Q: What are the two proteins, and how does the starting design sit?

A: The target is a DUF3293 domain-containing protein from Enterobacterales, possibly just one domain of it, and the binder is an 89-residue minibinder. All structures and outcomes here come from computer prediction, with no experimental check.

Target: MKKRDYHIIDPLIEPLVKTFNQCGFSTYASCQGHGWPVDYRKPYIAFISTTEHAGRLEQRLREDMESPLPKLNWGWMIGCGFNDAYQLCFSLRLCGHRRGYYRYWRPSIIHDFAVIEKMLLTEFGSHSSME

Starting design: GKKVFDLTDKKMIKLVQDMTKVLERSLSKEEQLRFMRTFFDILETAKSKEEFKRRFNRLLRSFSGLSKSDKRQLQEAMSEASGYNFVNN

Computed backbone of the complex, before any changes:
Amino acid sequence: MKKRDYHIIDPLIEPLVKTFNQCGFSTYASCQGHGWPVDYRKPYIAFISTTEHAGRLEQRLREDMESPLPKLNWGWMIGCGFNDAYQLCFSLRLCGHRRGYYRYWRPSIIHDFAVIEKMLLTEFGSHSSME
Amino acid sequence: GKKVFDLTDKKMIKLVQDMTKVLERSLSKEEQLRFMRTFFDILETAKSKEEFKRRFNRLLRSFSGLSKSDKRQLQEAMSEASGYNFVNN
């Protein structure tokens, strides 16, 4: 099946993809988003992990979405399904706008990549380095 | 809810591109984010054109990194997009 696009990681999402892998989420596809408006070709990260890890990340994303003072500009969710190898897999995906105007400003997405990166490190970070 | 300025996608894209060019040369990334979040909040919540203009002008004044020319360019971008005069002193 089609796998070649997976080894080319878009530069703006690359730090988040690396952090996913560092935190135990095995990524196999990603896209930082393309075109206009900002959500025309939506960003995503597809990964394999335990259901427990995926669920914990979903919990944190949902908590931010339901917060009166969200840190994220956009709503994000963890989707699930079967990949081309019929393995259960997960994906980080957009699930809505907090404010529709963000779709005109690409840095709104880039900011969210950084917020999710920090969220991952806080929740799943390598404390073996203890730095 | 009803928006005071209901801009087309084309106008919004141009407005945000014009604003971003000004902000990028004068403000840090953190400042740009704060500016745009406040601006979008004004777009979402202002109840009148007069309220919008007051809040927009306050936003411009709250960033010391924006020169008089920068503020004028931002006002001109908003005026072009909306059809409402933002340039008056």

Two binder helices meet a mostly aromatic, helical patch of the target. From helix 1, D9, M12, I13 and V16 touch target Y104, and T20 hydrogen-bonds to target W105. From helix 2, L33, M36 and F40 rest against W105, F40, L43 and E44 meet target Y101, and R37 reaches target N73 and Y102. Each round compares one mutation with the parent, the best design so far.

Q: Round 1 is K3→I. True or false: relative to the parent, it is predicted to favor binding.

A: False; predicted binding is about the same, and the parent stays. Binder K3 lies in a loop and only grazes target Y101, as does isoleucine. Exchanging a charge for a hydrophobic group seems to matter little with so light a contact.

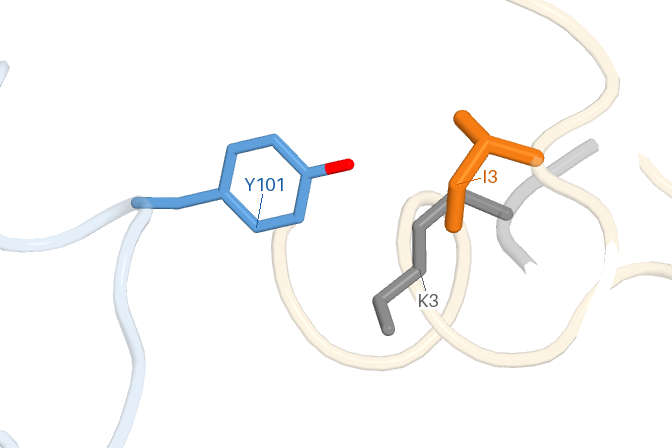
K3→I beside target Y101, with the old side chain in gray, the new one in orange and target residues in blue. Each close-up shows one of several predicted models, with close polar atoms joined by dashes; some don't hold up in repeat predictions, and the text doesn't count them.

Q: In round 2, would V16→F be a predicted gain or loss for binding?

A: A large gain, and this becomes the parent. In helix 1, valine touches target Y104 and W105. Phenylalanine keeps both and also reaches Y101, although binder R37 stops leaning on target Y102. The larger ring probably fills space among the three aromatics that valine leaves open.

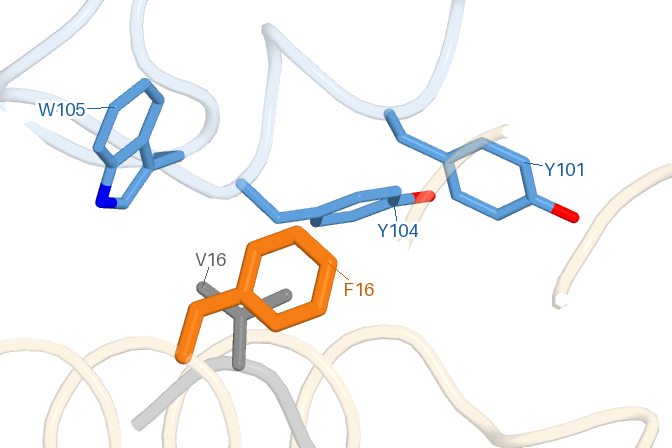
V16→F with target Y101, Y104 and W105.

Q: Assuming round 3's F86→I variant were built, would it be expected to beat the parent?

A: Most likely, yes, so it is carried forward. Neither residue at this binder loop position keeps up any contact with the target, and elsewhere a hydrogen bond from binder R37 to target Y102 is lost. The contacts do not explain the improvement.

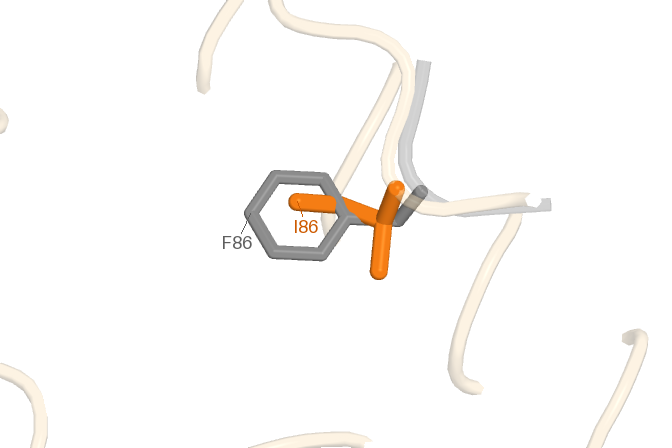
F86→I, with no target residue close enough to be drawn.

Q: Were the binder to carry M36→R in round 4, how would it fare?

A: Far worse than the parent in predicted binding, so it is dropped. Methionine in helix 2 lies against target W105. With arginine, the binder cannot be placed reliably, so there are no new contacts to interpret. One plausible cause is the cost of burying a charge where a nonpolar side chain fitted.

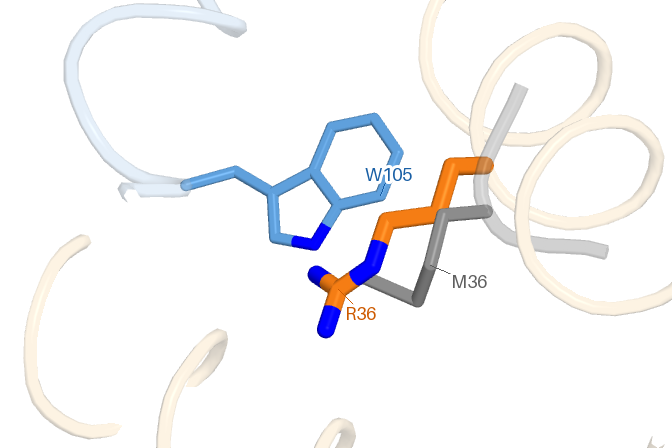
M36→R beside target W105.

Q: Round 5 brings I13→Y. True or false: the prediction is that it favors binding.

A: False; it is predicted to disfavor binding, and isoleucine stays. From helix 1, the parent's I13 touches both W36, in a target loop, and Y104. Tyrosine keeps only W36. Its long, flat ring may be unable to fit against both as the compact, branched side chain does.

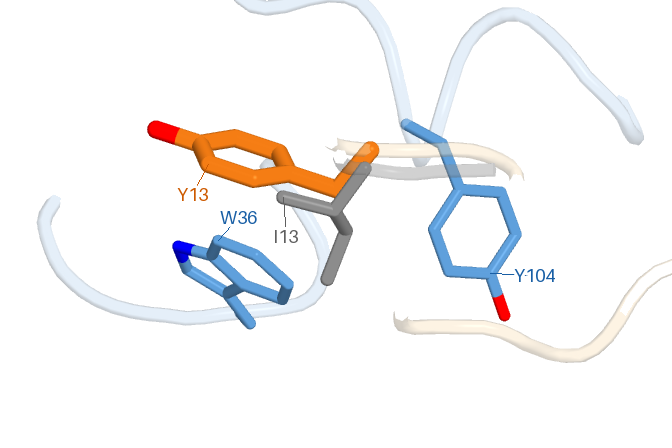
I13→Y with target W36 and Y104.

Q: Is the reversal F16→V, in round 6, a gain or a loss for modelled binding?

A: A large loss, so phenylalanine remains. Valine still touches target Y104 and W105 but falls short of Y101. This mirrors round 2 and suggests that the ring matters just as much with I86 present.

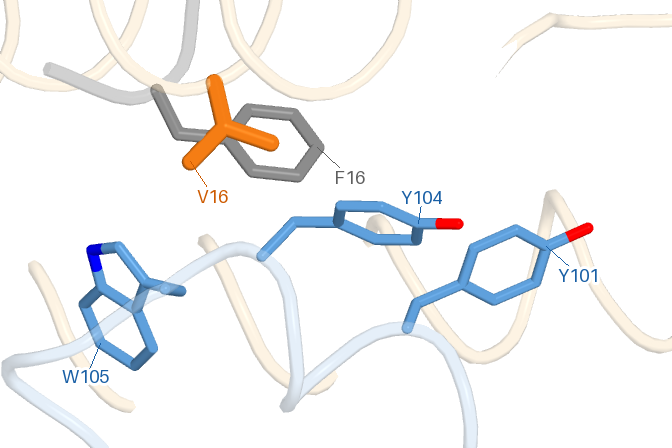
F16→V with target Y101, Y104 and W105.

Q: If round 7's L43→F variant were made, would it be expected to outdo the parent?

A: Probably not; it would fall short, and leucine is kept. Both side chains touch target Y101 from helix 2. The variant even adds contacts with target R99, through binder F40 and a salt bridge from binder D41, so the contacts do not account for the decline. The ring may simply be too bulky here.

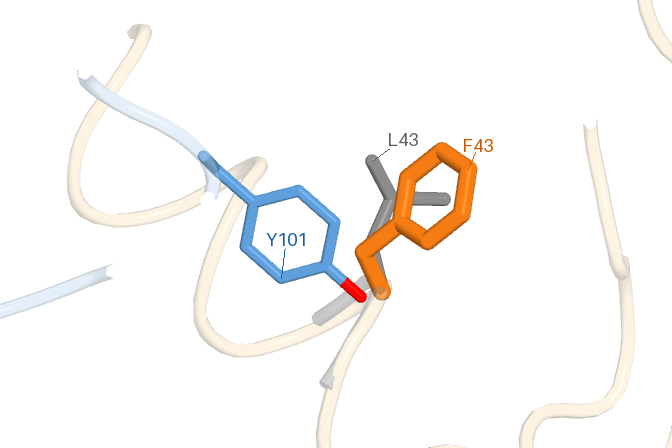
L43→F beside target Y101.

Q: With R37→N in round 8, how would the binder compare with the parent?

A: Likely better in predicted binding, and it becomes the new parent. Arginine in helix 2 hydrogen-bonds to target N73 and rests against Y102. Asparagine gives up N73 but hydrogen-bonds to Y102 and R99, including a backbone hydrogen bond with R99. Binder F40 now touches R99, D41 forms a salt bridge with it, and K3 hydrogen-bonds to target Y101. A short, neutral side chain plausibly suits the positively charged R99 better than another arginine does.

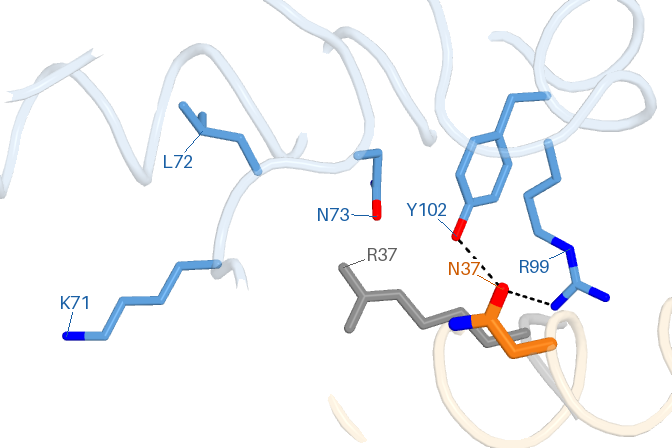
R37→N with target K71, L72, N73, R99 and Y102.

Q: Round 9 is L33→P. True or false: it would favor binding in the predictions.

A: False; it would disfavor predicted binding, and it is set aside. Leucine in helix 2 spans target W105 and H111, whereas proline only skims W105. Binder Q17 gains a contact with target W36, evidently too little to compensate. Proline has less reach and lacks a backbone NH, so it may also disturb the helix.

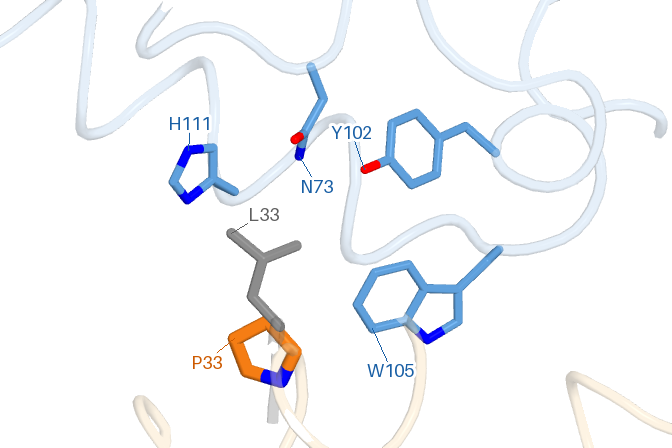
L33→P with target N73, Y102, W105 and H111.

Q: Round 10 returns to F16→V, now with N37 present. Is that a predicted gain or loss?

A: A large loss, and the parent is unchanged. Valine again keeps target Y104 and W105 while losing Y101, and binder L33 also loses target H111. The hydrogen bonds around R99 apparently cannot replace the ring among the aromatics.

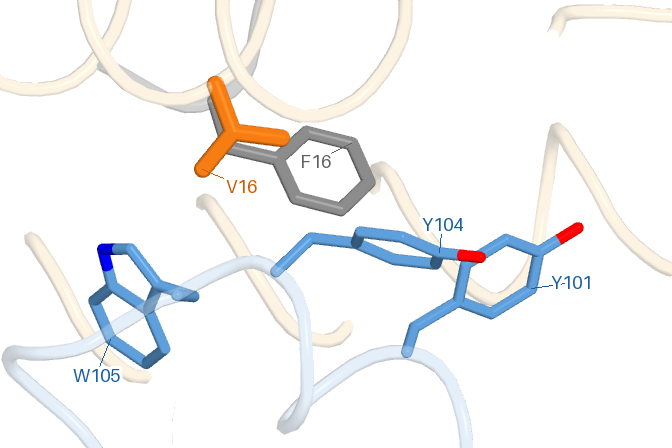
F16→V with target Y101, Y104 and W105.

Q: Supposing round 11's T20→I variant were built, would it be expected to bind better than the parent?

A: Probably not; it would fall far short, so threonine stays. T20 in helix 1 hydrogen-bonds to target W105. Isoleucine replaces that bond with nonpolar contacts to W105 and P107. The threonine hydroxyl likely pairs with the tryptophan's ring NH, and covering that group without a partner would be costly.

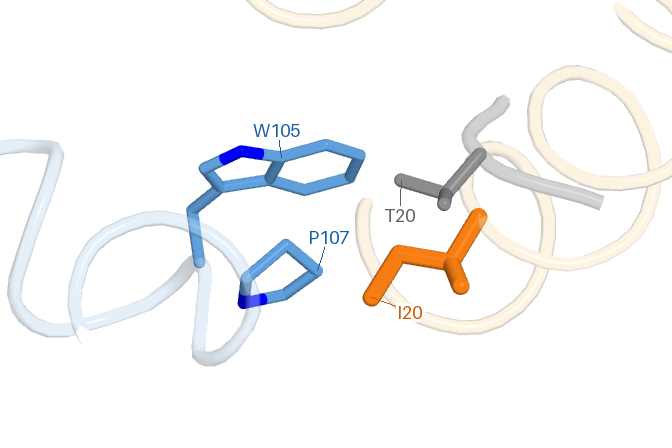
T20→I with target W105 and P107.

Q: How would a binder carrying D41→E fare in round 12?

A: Likely on par with the parent in predicted binding, so D41 is retained. Aspartate in helix 2 forms a salt bridge with target R99, which the longer glutamate only brushes. Binder N37 loses its hydrogen bonds to R99, while binder E44 gains a contact there. The flexible arginine seems to tolerate several arrangements.

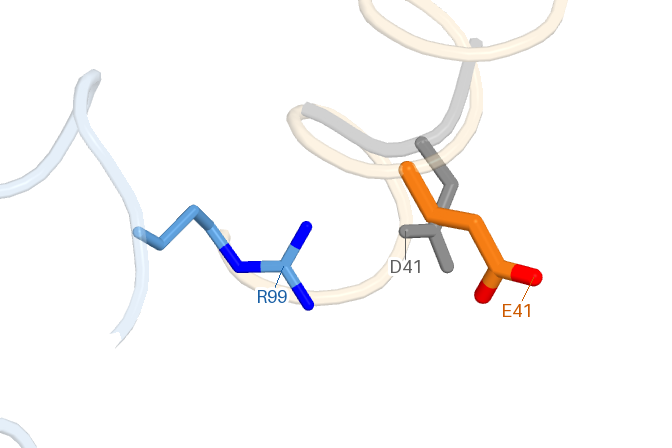
D41→E beside target R99.

Q: For round 13, true or false: D41→N is predicted to favor binding.

A: False; predicted binding is essentially unaffected, and the parent stands. The salt bridge to target R99 becomes a neutral hydrogen bond, and binder N37 again loses its bonds to R99. Together with round 12, this suggests that neither those bonds nor this salt bridge is essential.

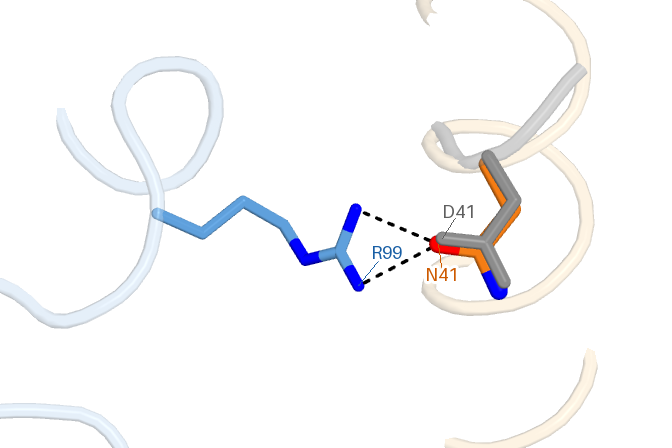
D41→N beside target R99.

Q: Would N57→H, in round 14, be a gain or a loss for computed binding?

A: Neither one, and it is not adopted. Position 57 is in binder helix 3, where neither asparagine nor histidine has a lasting contact with the target. Little change is unsurprising for a polar swap away from the interface.

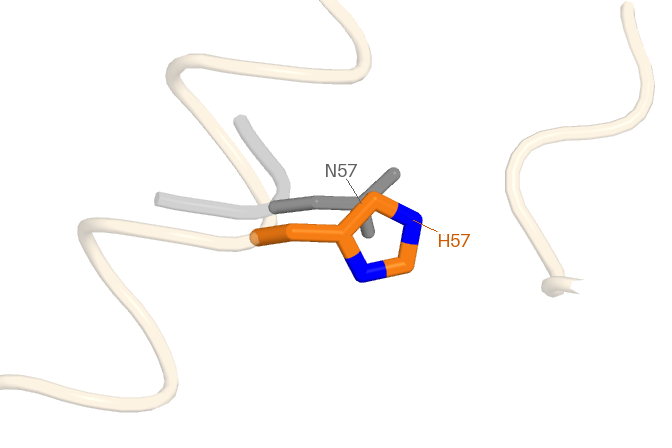
N57→H, with no target residue near enough to be drawn.

Q: Assuming the M12→E variant of round 15 were made, would it be expected to beat the parent?

A: Probably not; it would fall short, and methionine is kept. Both residues touch target Y101 and Y104 from helix 1. With the same partners, the difference is probably chemical: methionine offers the rings a nonpolar surface, while glutamate brings a charge that prefers water.

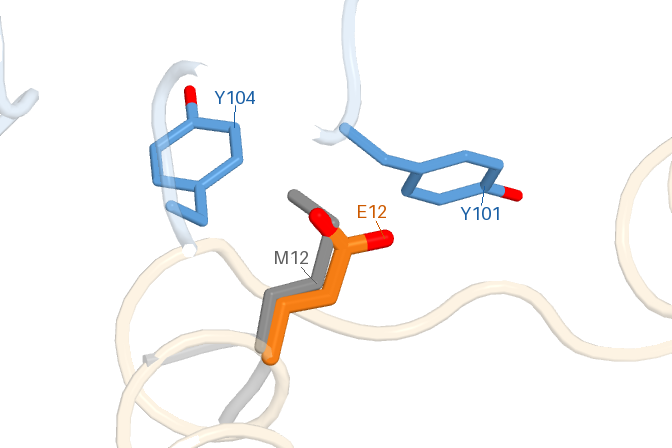
M12→E with target Y101 and Y104.

Q: Were the binder to carry L43→A in round 16, where would it stand?

A: Likely level with the parent in predicted binding, so leucine remains. Even alanine touches target Y101, though the backbone hydrogen bond between binder N37 and target R99 disappears. Alongside round 7, on an earlier parent, this suggests position 43 tolerates shrinking better than growing.

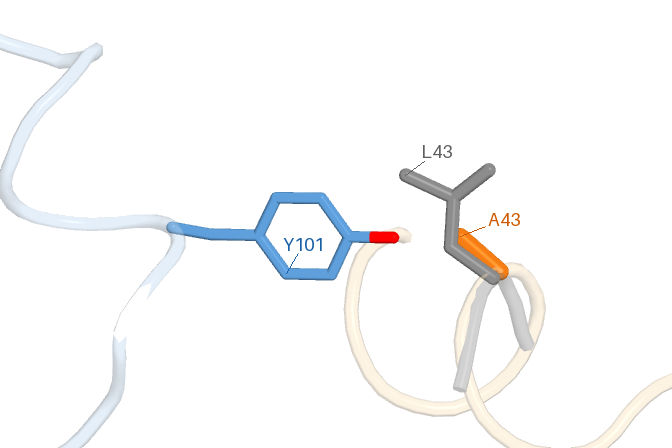
L43→A beside target Y101.

Q: Round 17 is K3→R. True or false: the predictions have it favoring binding.

A: False; predicted binding hardly changes, and lysine stays. In this parent, K3 both lies against target Y101 and hydrogen-bonds to it. Arginine, also long and positively charged, does the same, which probably explains the tie.

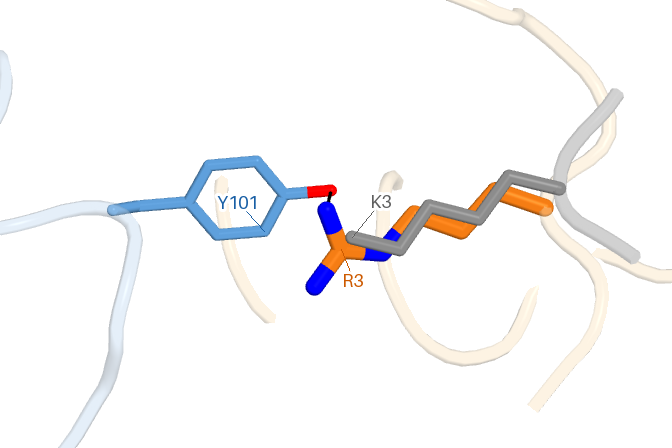
K3→R beside target Y101.

Q: In round 18, is F40→E a predicted gain or loss?

A: A large loss, and it is discarded. From helix 2, F40 touches target R99, Y101, Y102 and W105. Glutamate keeps R99 and Y101, adding a salt bridge to R99 and hydrogen bonds to the backbone of G100 and Y101, but loses Y102 and W105.

Elsewhere, binder Q17 gains target W36 and N37 settles against R99. However, L33 loses H111, and R99 loses both its backbone hydrogen bond with N37 and its salt bridge with binder E44. The new polar bonds apparently cannot make up for removing a ring from the aromatic cluster.

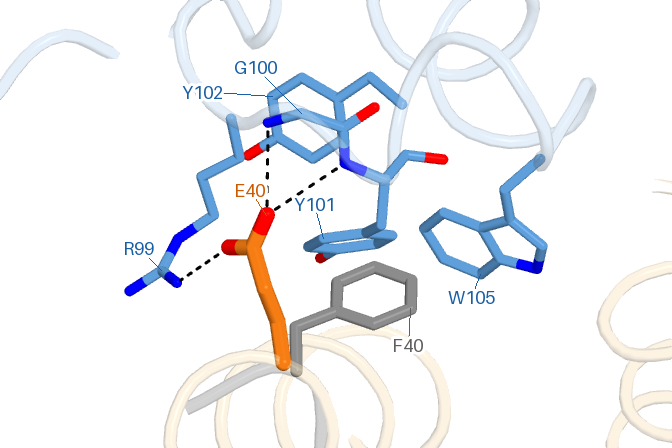
F40→E with target R99, G100, Y101, Y102 and W105.

Q: If round 19's Q17→H variant were built, would it be expected to surpass the parent?

A: Probably not; they'd be even, and glutamine is kept. Q17 in helix 1 makes only glancing contact with target W36, and histidine makes no consistent contact. There seems to be little to lose here.

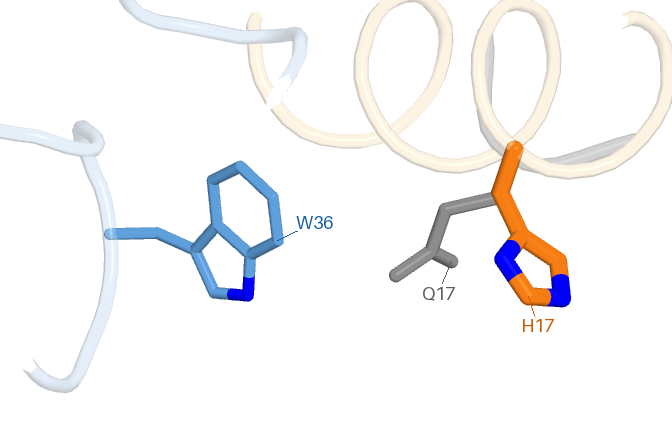
Q17→H beside target W36.

Q: Which design is best overall?

A: The one from round 8, carrying V16→F, R37→N and F86→I. Its predicted binding is far better than the starting design's, and its interface is modelled with confidence.

Final design: GKKVFDLTDKKMIKLFQDMTKVLERSLSKEEQLRFMNTFFDILETAKSKEEFKRRFNRLLRSFSGLSKSDKRQLQEAMSEASGYNIVNN

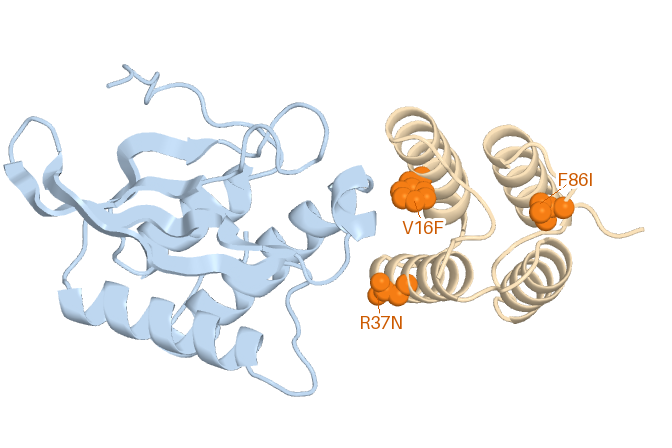
The whole final complex, with the target in pale blue, the binder in pale orange and side chains that differ from the start as orange spheres.

Q: What does this target want from a binder?

A: The predictions favor a nonpolar face fitted to target Y101, Y102, Y104 and W105. Binder F16 and F40 supply its central rings, supported by methionines at 12 and 36, isoleucine at 13 and leucine at 33. They also favor two polar residues: threonine at 20, hydrogen-bonding to target W105, and asparagine rather than arginine at 37, near target R99 and Y102. Positions 3, 17, 41 and 57 tolerate the swaps tried, and isoleucine is preferred to phenylalanine at 86 for reasons the contacts do not show.

The predictions disfavor glutamate at 12 or 40, arginine at 36, valine at 16, isoleucine at 20 and proline at 33. They also disfavor tyrosine at 13 and phenylalanine at 43, so even on this aromatic patch, an added ring seems to help only where there is room for it.